Reshaping a minibinder against a DUF3299 domain protein

A phenylalanine, set in a loop just after two consecutive cysteines, is the landmark of this site on a DUF3299 domain-containing protein from Planctomycetota. All structures and binding outcomes described here were computed, not measured.

Target sequence: MVESPVEAPVAEAPAETPPSRLSDQTFDDIKFDIEPDAPFDRSMLTDKVRELDGERIRIRGYILPTAQQRGIKRFVLVRDNQECCFGPGAALYDCILVTMQEGETAEFSVRPVAVEGEFAIDEFVGPDGTTLAIYRLTGEAVE

Starting binder, 81 residues: QSERDKRIAKLFWKEALRLMRKAMQSEDPEEVLRIMDRMEAIYEEMVRRFGNSKDGRRAKLFLAILKMHKEEVFGEYLRNQ

Predicted structure:
């Protein structure tokens, strides 16, 4: 019989530490008002989106890899697949540039995936000065 | 972007998607590289046609990503040819 009533049961079985908390988000949570074809400006972002900057999130979407099935280090996560993601309705806020953290890769799937990791507001600017993407995710896992 | 441009852009996107699916089914690295080159040409044409519209910006993004993937997957192979 083990007895330790005088000391609080500090030697309780170690509680499993909960996993690092993630906030579940959707592409609706990161949209904002912008005129079609207008250049991006940070003042357009909502308070909701600004609050997510630097936070760990989980978000579902479709992987748009180029010719790779496995070992994907960088990809675009898009709100919708196929023609709607490529067509006139694709807004700046409908894609996230994912870079997997060191030692991690993704595998392509035709089904939606959930990507977990650190969200950032980080403009990707092309050679001609055009903002091409505004959201980045440092991918910790793809499910 | 005009209604005609929207219809033309859809045709370009459809072809790019078809090529991407073909590349993903291929086990031949040289075929994959040729397909990536064709996709690159499609995105470049879209950039020329559509400029800074939504379709043009999207094509610029995908072109940049495609080039990074090409370098990551085939960079060493291309240098050693």
């Amino acid at each position: 019989m083990v007895e330790s009533p005088v000391e609080a049961p500090v030697a309780e079985a170690p509680a499993e530490t909960p996993p690092s908390r993630l906030s579940d988000q959707t592409f609706d949570d990161i949209k904002f008002d912008i005129e079609p074809d207008a250049p991006f400006d940070r003042s357009m972002l909502t308070d909701k989106v600004r609050e997510l900057d630097g936070e760990r999130i989980r978000i579902r979407g479709y992987i748009l890899p180029t010719a790779q099935q496995r070992g994907i280090k960088r990809f675009v996560l898009v709100r919708d697949n196929q023609e709607c993601c490529f067509g006139p309705g694709a807004a700046l806020y409908d894609c996230i540039l994912v870079t997997m953290q060191e030692g991690e890769t993704a595998e392509f799937s035709v089904r939606p995936v959930a990507v977990e990791g650190e969200f950032a507001i980080d403009e990707f600017v092309g050679p001609d000065g055009t903002t091409l993407a505004i959201y980045r995710l440092t991918g910790e896992a793809v499910e | 972007q005009s209604e005609r441009d929207k219809r033309i852009a859809k045709l370009f996107w459809k072809e790019a998607l078809r090529l991407m699916r073909k590349a993903m089914q291929s086990e031949d690295p040289e075929e994959v590289l040729r397909i990536m080159d064709r996709m690159e040409a499609i995105y470049e044409e879209m950039v020329r046609r559509f400029g800074n519209s939504k379709d043009g910006r999207r094509a610029k993004l995908f072109l940049a990503i495609l080039k990074m993937h090409k370098e990551e997957v085939f960079g060493e192979y291309l240098r050693n040819q």

The binder began with its first helix against the target's Phe86 and Leu64 to Gln69 loop, while its third helix reached target Asp37, Arg74 and Phe124 to Leu132. A script chose the substitutions, each set applied to the best design so far, called the working design. Substituted residues always belong to the binder.

The first design changed Arg58 to Pro and Lys60 to Tyr in the third helix. Arg58 had hydrogen-bonded to the target's Ala91 backbone, and Lys60 had bonded to Asp128 and Thr130. It was a poorer predicted binder and was dropped. Pro58 lay on target Pro88, and Tyr60 reached Asp128 without a salt bridge. The lost charge pair or proline's strain on the helix could be responsible.

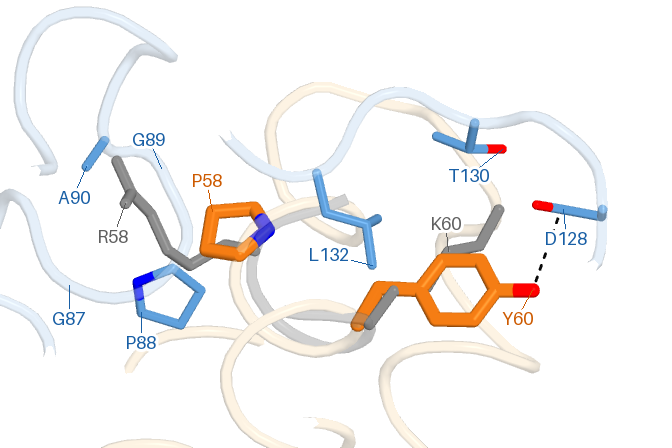
Arg58 to Pro and Lys60 to Tyr near target Pro88, Asp128 and Thr130, with old side chains gray, new ones orange and target residues blue. Only one of the repeated predictions is pictured each time, with dashes for its possible hydrogen bonds; the description keeps to bonds found in a majority of the models.

Lys6 to Glu and Arg21 to Leu replaced first-helix residues with no steady target contact. The prediction held level, and neither was kept. Leu21 reached target Pro65, apparently to little effect.

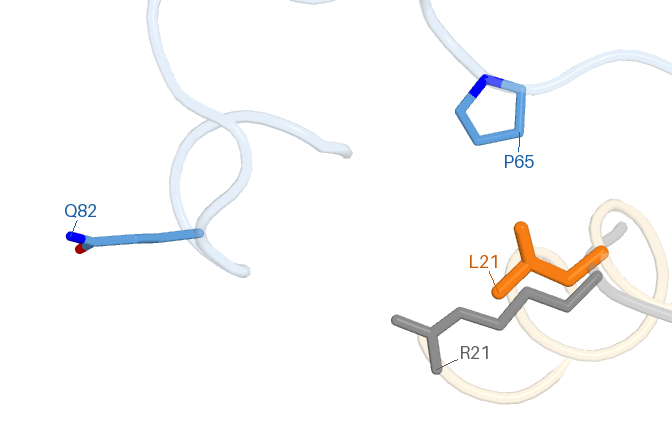
Arg21 to Leu near target Pro65 and Gln82.

Arg21 to His came with Ser53 to Val, at a loop position that grazed target Asp37. Again the result was about even, and the working design stood. His21 met target Pro65 and Val53 met Asp37, suggesting that these peripheral contacts add little.

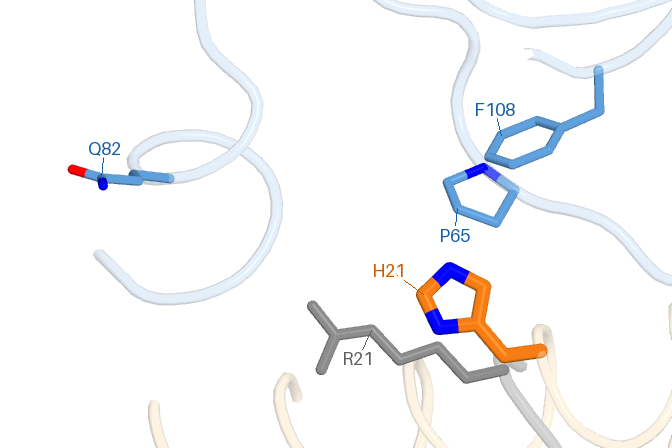
Arg21 to His near target Pro65, Gln82 and Phe108.

Next came Arg58 to Phe, at the contact with target Ala91, and His69 to Gln, where histidine had bonded to target Thr66 and the Arg74 backbone. The modelled interface improved, making this the working design. Phe58 rested on target Ala90 and Cys95, while Gln69 retained the backbone bond. Covering that nonpolar patch may have helped, though the two were not tested separately.

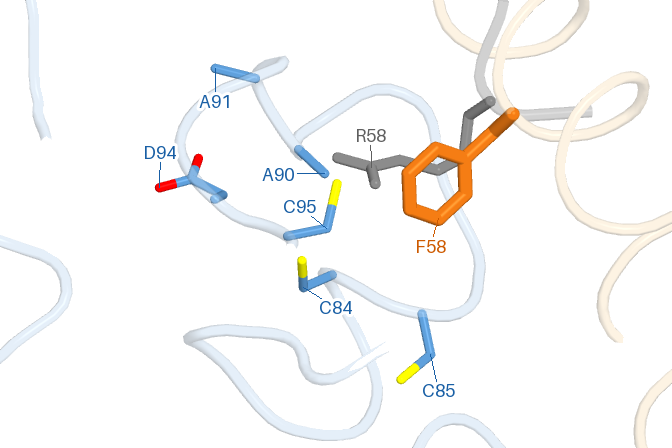
Arg58 to Phe near target Ala90, Ala91 and Cys95.

Arg21 to Asn changed a residue clear of the target, and Arg57 to Ala shortened one lying on target Thr130. The pair came out behind in the prediction and was discarded. Asn21 touched nothing steadily and Ala57 only brushed target Leu132, so lost reach at 57 is a plausible cause.

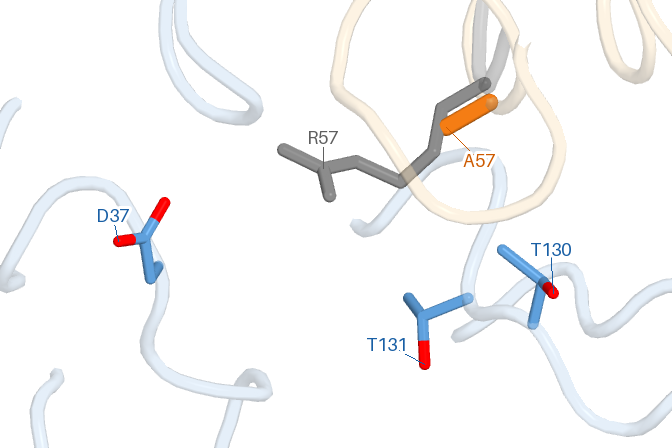
Arg57 to Ala near target Asp37 and Thr130.

Asn52 to Arg altered a loop residue skimming target Asp37, Asp128 and Thr130, and Leu61 to Val altered one resting on target Phe124 and Leu132. The modelled interface deteriorated, and both were rejected. Arg52 found no partner, and Val61 held only Leu132. Valine is shorter and less suited to a helix, either of which might matter.

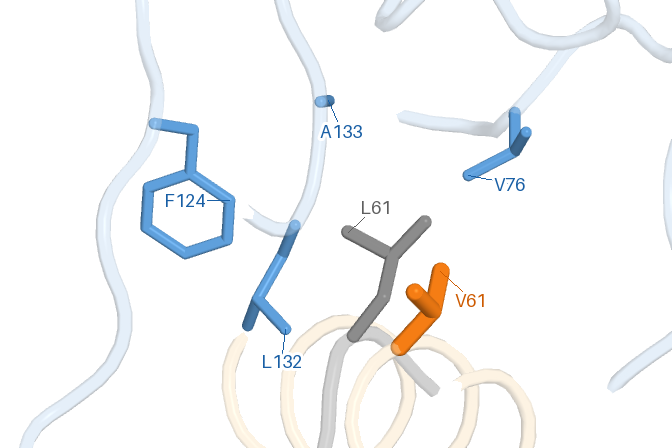
Leu61 to Val near target Phe124 and Leu132.

Leu17 to Arg replaced a contact with target Phe86, while Gln69 to His restored the original residue beside target Thr66 and Arg74. Predicted binding was essentially unchanged, so the working design stayed. Arg17 left the interface and His69 reproduced glutamine's contacts. This hints that Leu17 was dispensable and that the earlier gain owed more to Phe58.

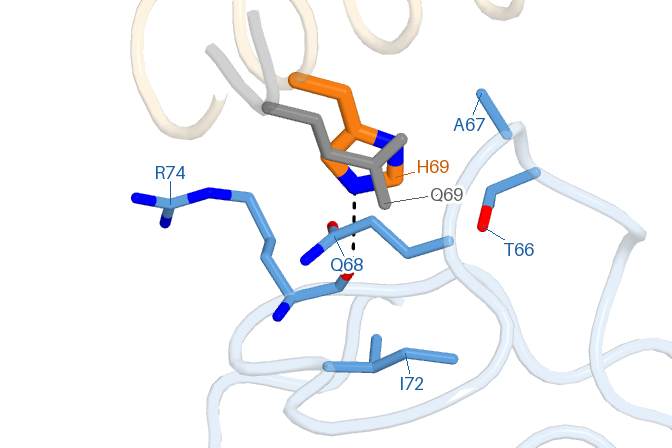
Gln69 to His near target Thr66 and Arg74.

Arg57 to Leu and Phe58 to Val changed the residues on target Thr130 and on Ala90 and Cys95, respectively. This was a poorer predicted binder and went no further. Both new side chains made only glancing contact, suggesting that nonpolar character without reach was insufficient.

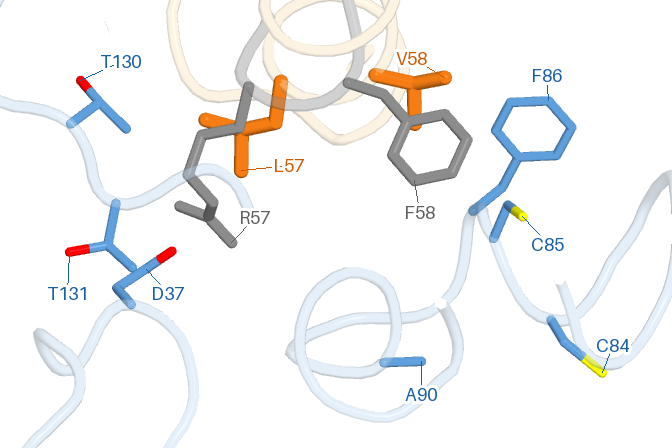
Arg57 to Leu and Phe58 to Val near target Cys85, Ala90 and Thr130.

Met24 to Trp enlarged a first-helix residue lying on target Ala67, Gln68, Gln69 and Phe108, and Phe58 to Asn replaced the ring on Ala90 and Cys95. The design came out ahead in the prediction and was carried forward. Trp24 kept methionine's partners, added target Pro65 and hydrogen-bonded to the backbone at Thr66 and Ala67. Asn58 merely skirted the target's Phe86 loop. Tryptophan, with its broad ring and hydrogen-bond donor, seems the likelier contributor, but was not isolated.

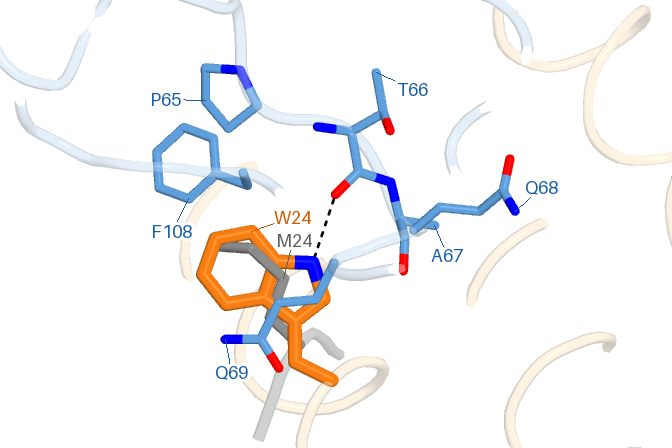
Met24 to Trp beside target Pro65 to Gln69 and Phe108.

Met39 to Phe, alone, changed a second-helix residue that now touched target Ala67. The modelled interface deteriorated, and methionine stayed. Phe39 made no steady contact; a flexible chain may fit this spot more easily than a rigid ring.

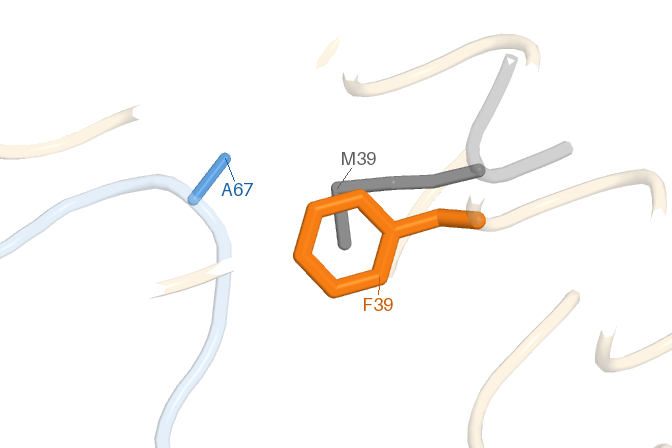
Met39 to Phe near target Ala67.

Met39 to Phe then returned with Phe62 to Tyr, whose original ring lay on target Leu64 and Phe86. This design also fell behind in the prediction and was set aside. Phe39 did reach Ala67 here, while Tyr62 kept Leu64 but lost Phe86. Since Phe39 was unfavorable alone, the hydroxyl's effect remains uncertain.

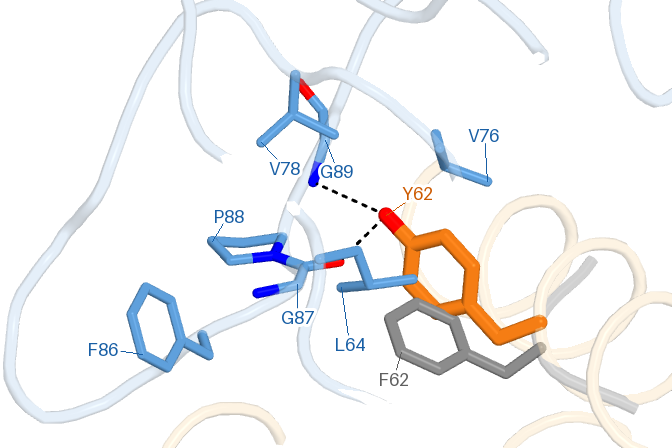
Phe62 to Tyr near target Leu64 and Phe86.

Ile65 to Tyr enlarged a third-helix residue in light contact with target Val76 and its neighbours, and Glu72 to Arg reversed a charge paired with target Arg74. The result, a far poorer predicted binder, was discarded. Tyr65 pressed on target Arg74 and Phe75, Arg72 had no partner, and binder Trp24 lost target Ala67. Crowding and repulsion from target Lys73 and Arg74 are both plausible.

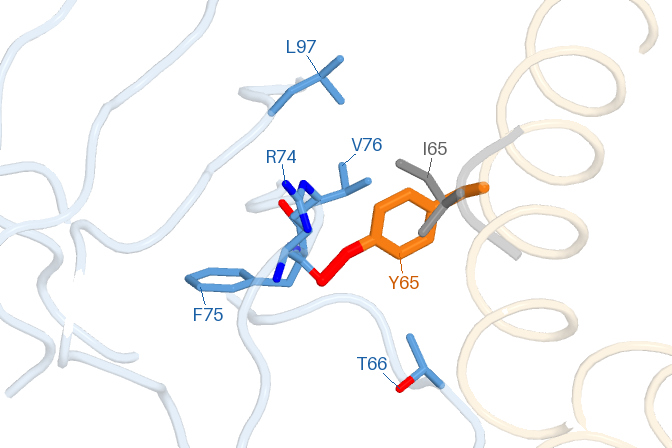
Ile65 to Tyr near target Arg74, Phe75 and Val76.

Met20 to Asn changed a residue on target Pro65 and Thr66, and Gln69 to Ser shortened one bonded to target Thr66, Gln68 and the Arg74 backbone. The modelled interface deteriorated, so neither was retained. Asn20 gained a bond to the Thr66 backbone, but Ser69 lost its hydrogen bonds, probably because it was too short.

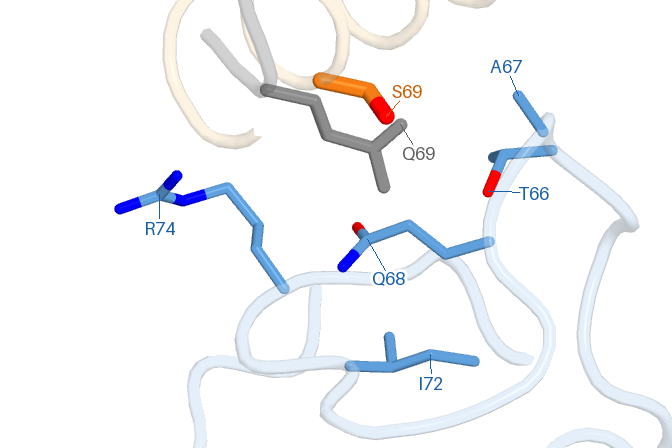
Gln69 to Ser near target Thr66, Gln68 and Arg74.

Trp24 to Glu and Gln69 to Thr replaced two residues bonded to the target loop around Thr66. The pair came out behind in the prediction and was dropped. The binder shifted, with Glu24 holding only target Phe108 and Thr69 scarcely reaching the loop. Together, the original residues may have been fixing its position.

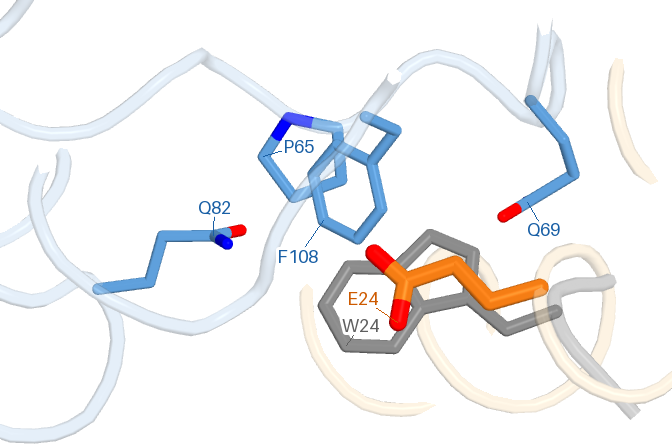
Trp24 to Glu near target Pro65, Gln69 and Phe108, with the old binder laid onto the new pose.

Arg57 to Lys and Glu72 to Gln altered residues then salt-bridged to target Asp37 and Arg74, respectively. This was a better predicted binder and became the working design. Lys57 only grazed the target, Gln72 bonded to the target's Gly71 backbone, and binder Leu61 left target Phe124 and Leu132. With both salt bridges gone, the contacts do not readily explain the gain.

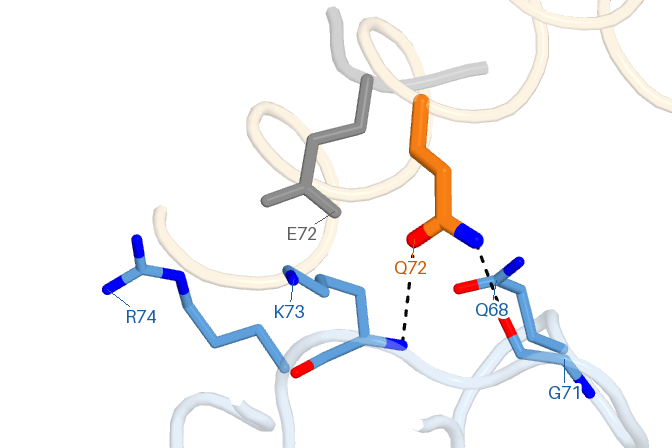
Glu72 to Gln near target Gly71, Lys73 and Arg74.

Lys54 to Tyr, alone, changed a residue early in the third helix that brushed target Pro88 and Gly89. The modelled interface improved, and the substitution was kept. Tyr54 lay across target Phe86, Gly87 and Pro88. Binder Lys57 and Asn58 also engaged this loop, the latter bonding to the Cys85 backbone, while binder Leu17 and Phe62 left Phe86. A flat aromatic ring probably suits the surface offered by glycine and proline.

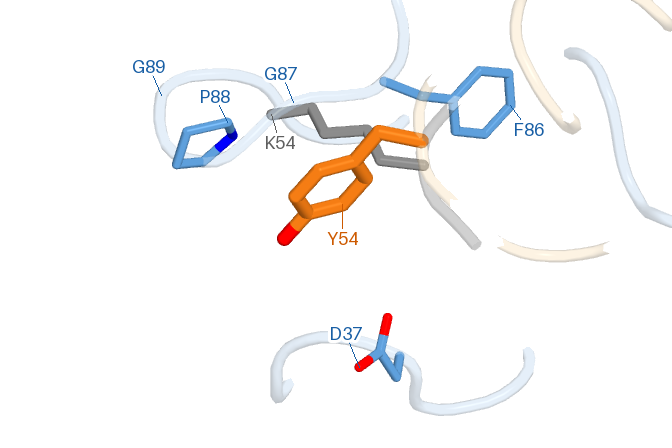
Lys54 to Tyr beside target Phe86, Gly87 and Pro88.

Leu61 to Gln and Phe62 to Trp replaced residues now resting on target Val76 and Cys85, and on Leu64 and Cys84, respectively. The design came out far behind in the prediction and was rejected. The binder took a different pose, with both new residues on target Ala91 and Trp62 also on the cysteines. Added polarity, added bulk or both may have disrupted the nonpolar centre of the interface.

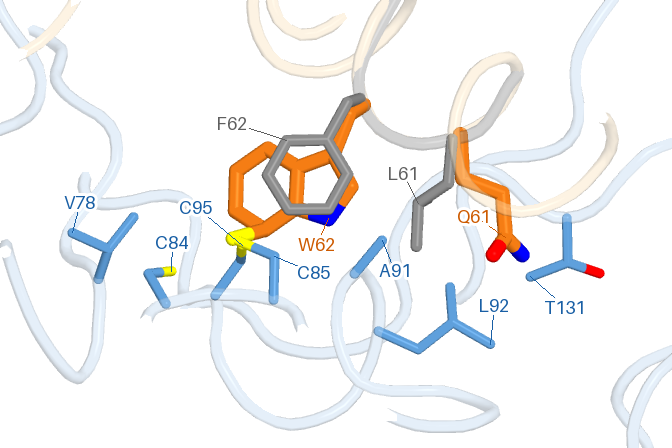
Leu61 to Gln and Phe62 to Trp near target Cys84, Cys85 and Ala91, with the old binder laid onto the new pose.

Asn58 to Lys changed the residue bonded to the target backbone at Cys85 and Phe86, and Leu61 to Lys changed the one on Val76 and Cys85. The modelled interface deteriorated sharply, and the working design stood. In another altered pose, Lys58 met target Pro88 and Ala90, and Lys61 met Leu132. Burying charge in the original positions was probably unfavorable.

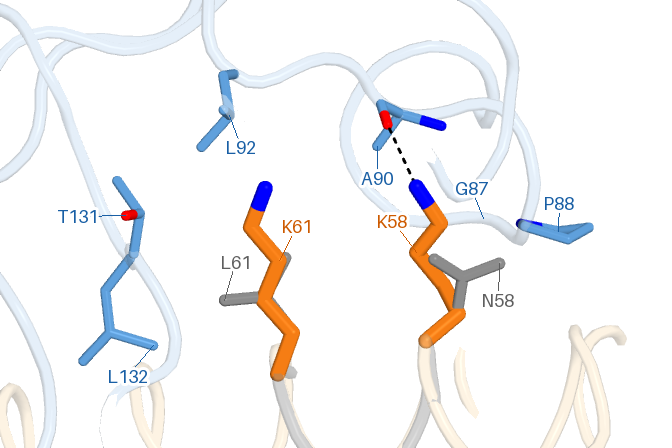
Asn58 to Lys and Leu61 to Lys near target Pro88, Ala90 and Leu132, with the old binder laid onto the new pose.

The best design overall therefore carried Trp24, Tyr54, Lys57, Asn58, Gln69 and Gln72. It was a far better predicted binder than the start, with a confidently modelled interface.

Final binder: QSERDKRIAKLFWKEALRLMRKAWQSEDPEEVLRIMDRMEAIYEEMVRRFGNSYDGKNAKLFLAILKMQKEQVFGEYLRNQ

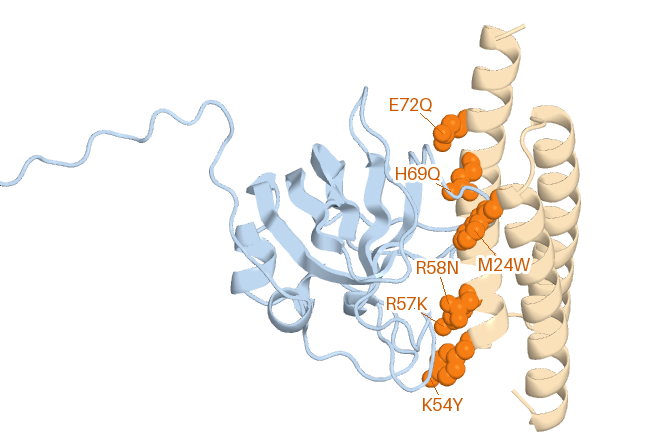
The final complex, with the target pale blue, the binder pale orange and side chains that differ from the start as orange spheres.

The predictions favor a binder that grips two target loops. On the Phe86 loop they favor tyrosine at binder position 54, the only gain traced to a single substitution, supported by Asn58 bonding to the backbone. On the loop around Thr66 they favor tryptophan at 24, methionine at 20 and 39, and glutamine or histidine at 69, long enough to reach the target's Arg74 backbone. Between the loops, nonpolar Leu61, Phe62 and Ile65 cover target Leu64, Val76 and the paired cysteines. At the edges, Lys60 pairs with target Asp128, while neutral glutamine serves at 72 and lysine at 57.

The predictions disfavor phenylalanine at 39. With less certainty, because these substitutions came in pairs, they also disfavor polar or shorter side chains at 61, larger rings at 62 or 65, short residues at 69, proline or lysine at 58 and positive charge at 72.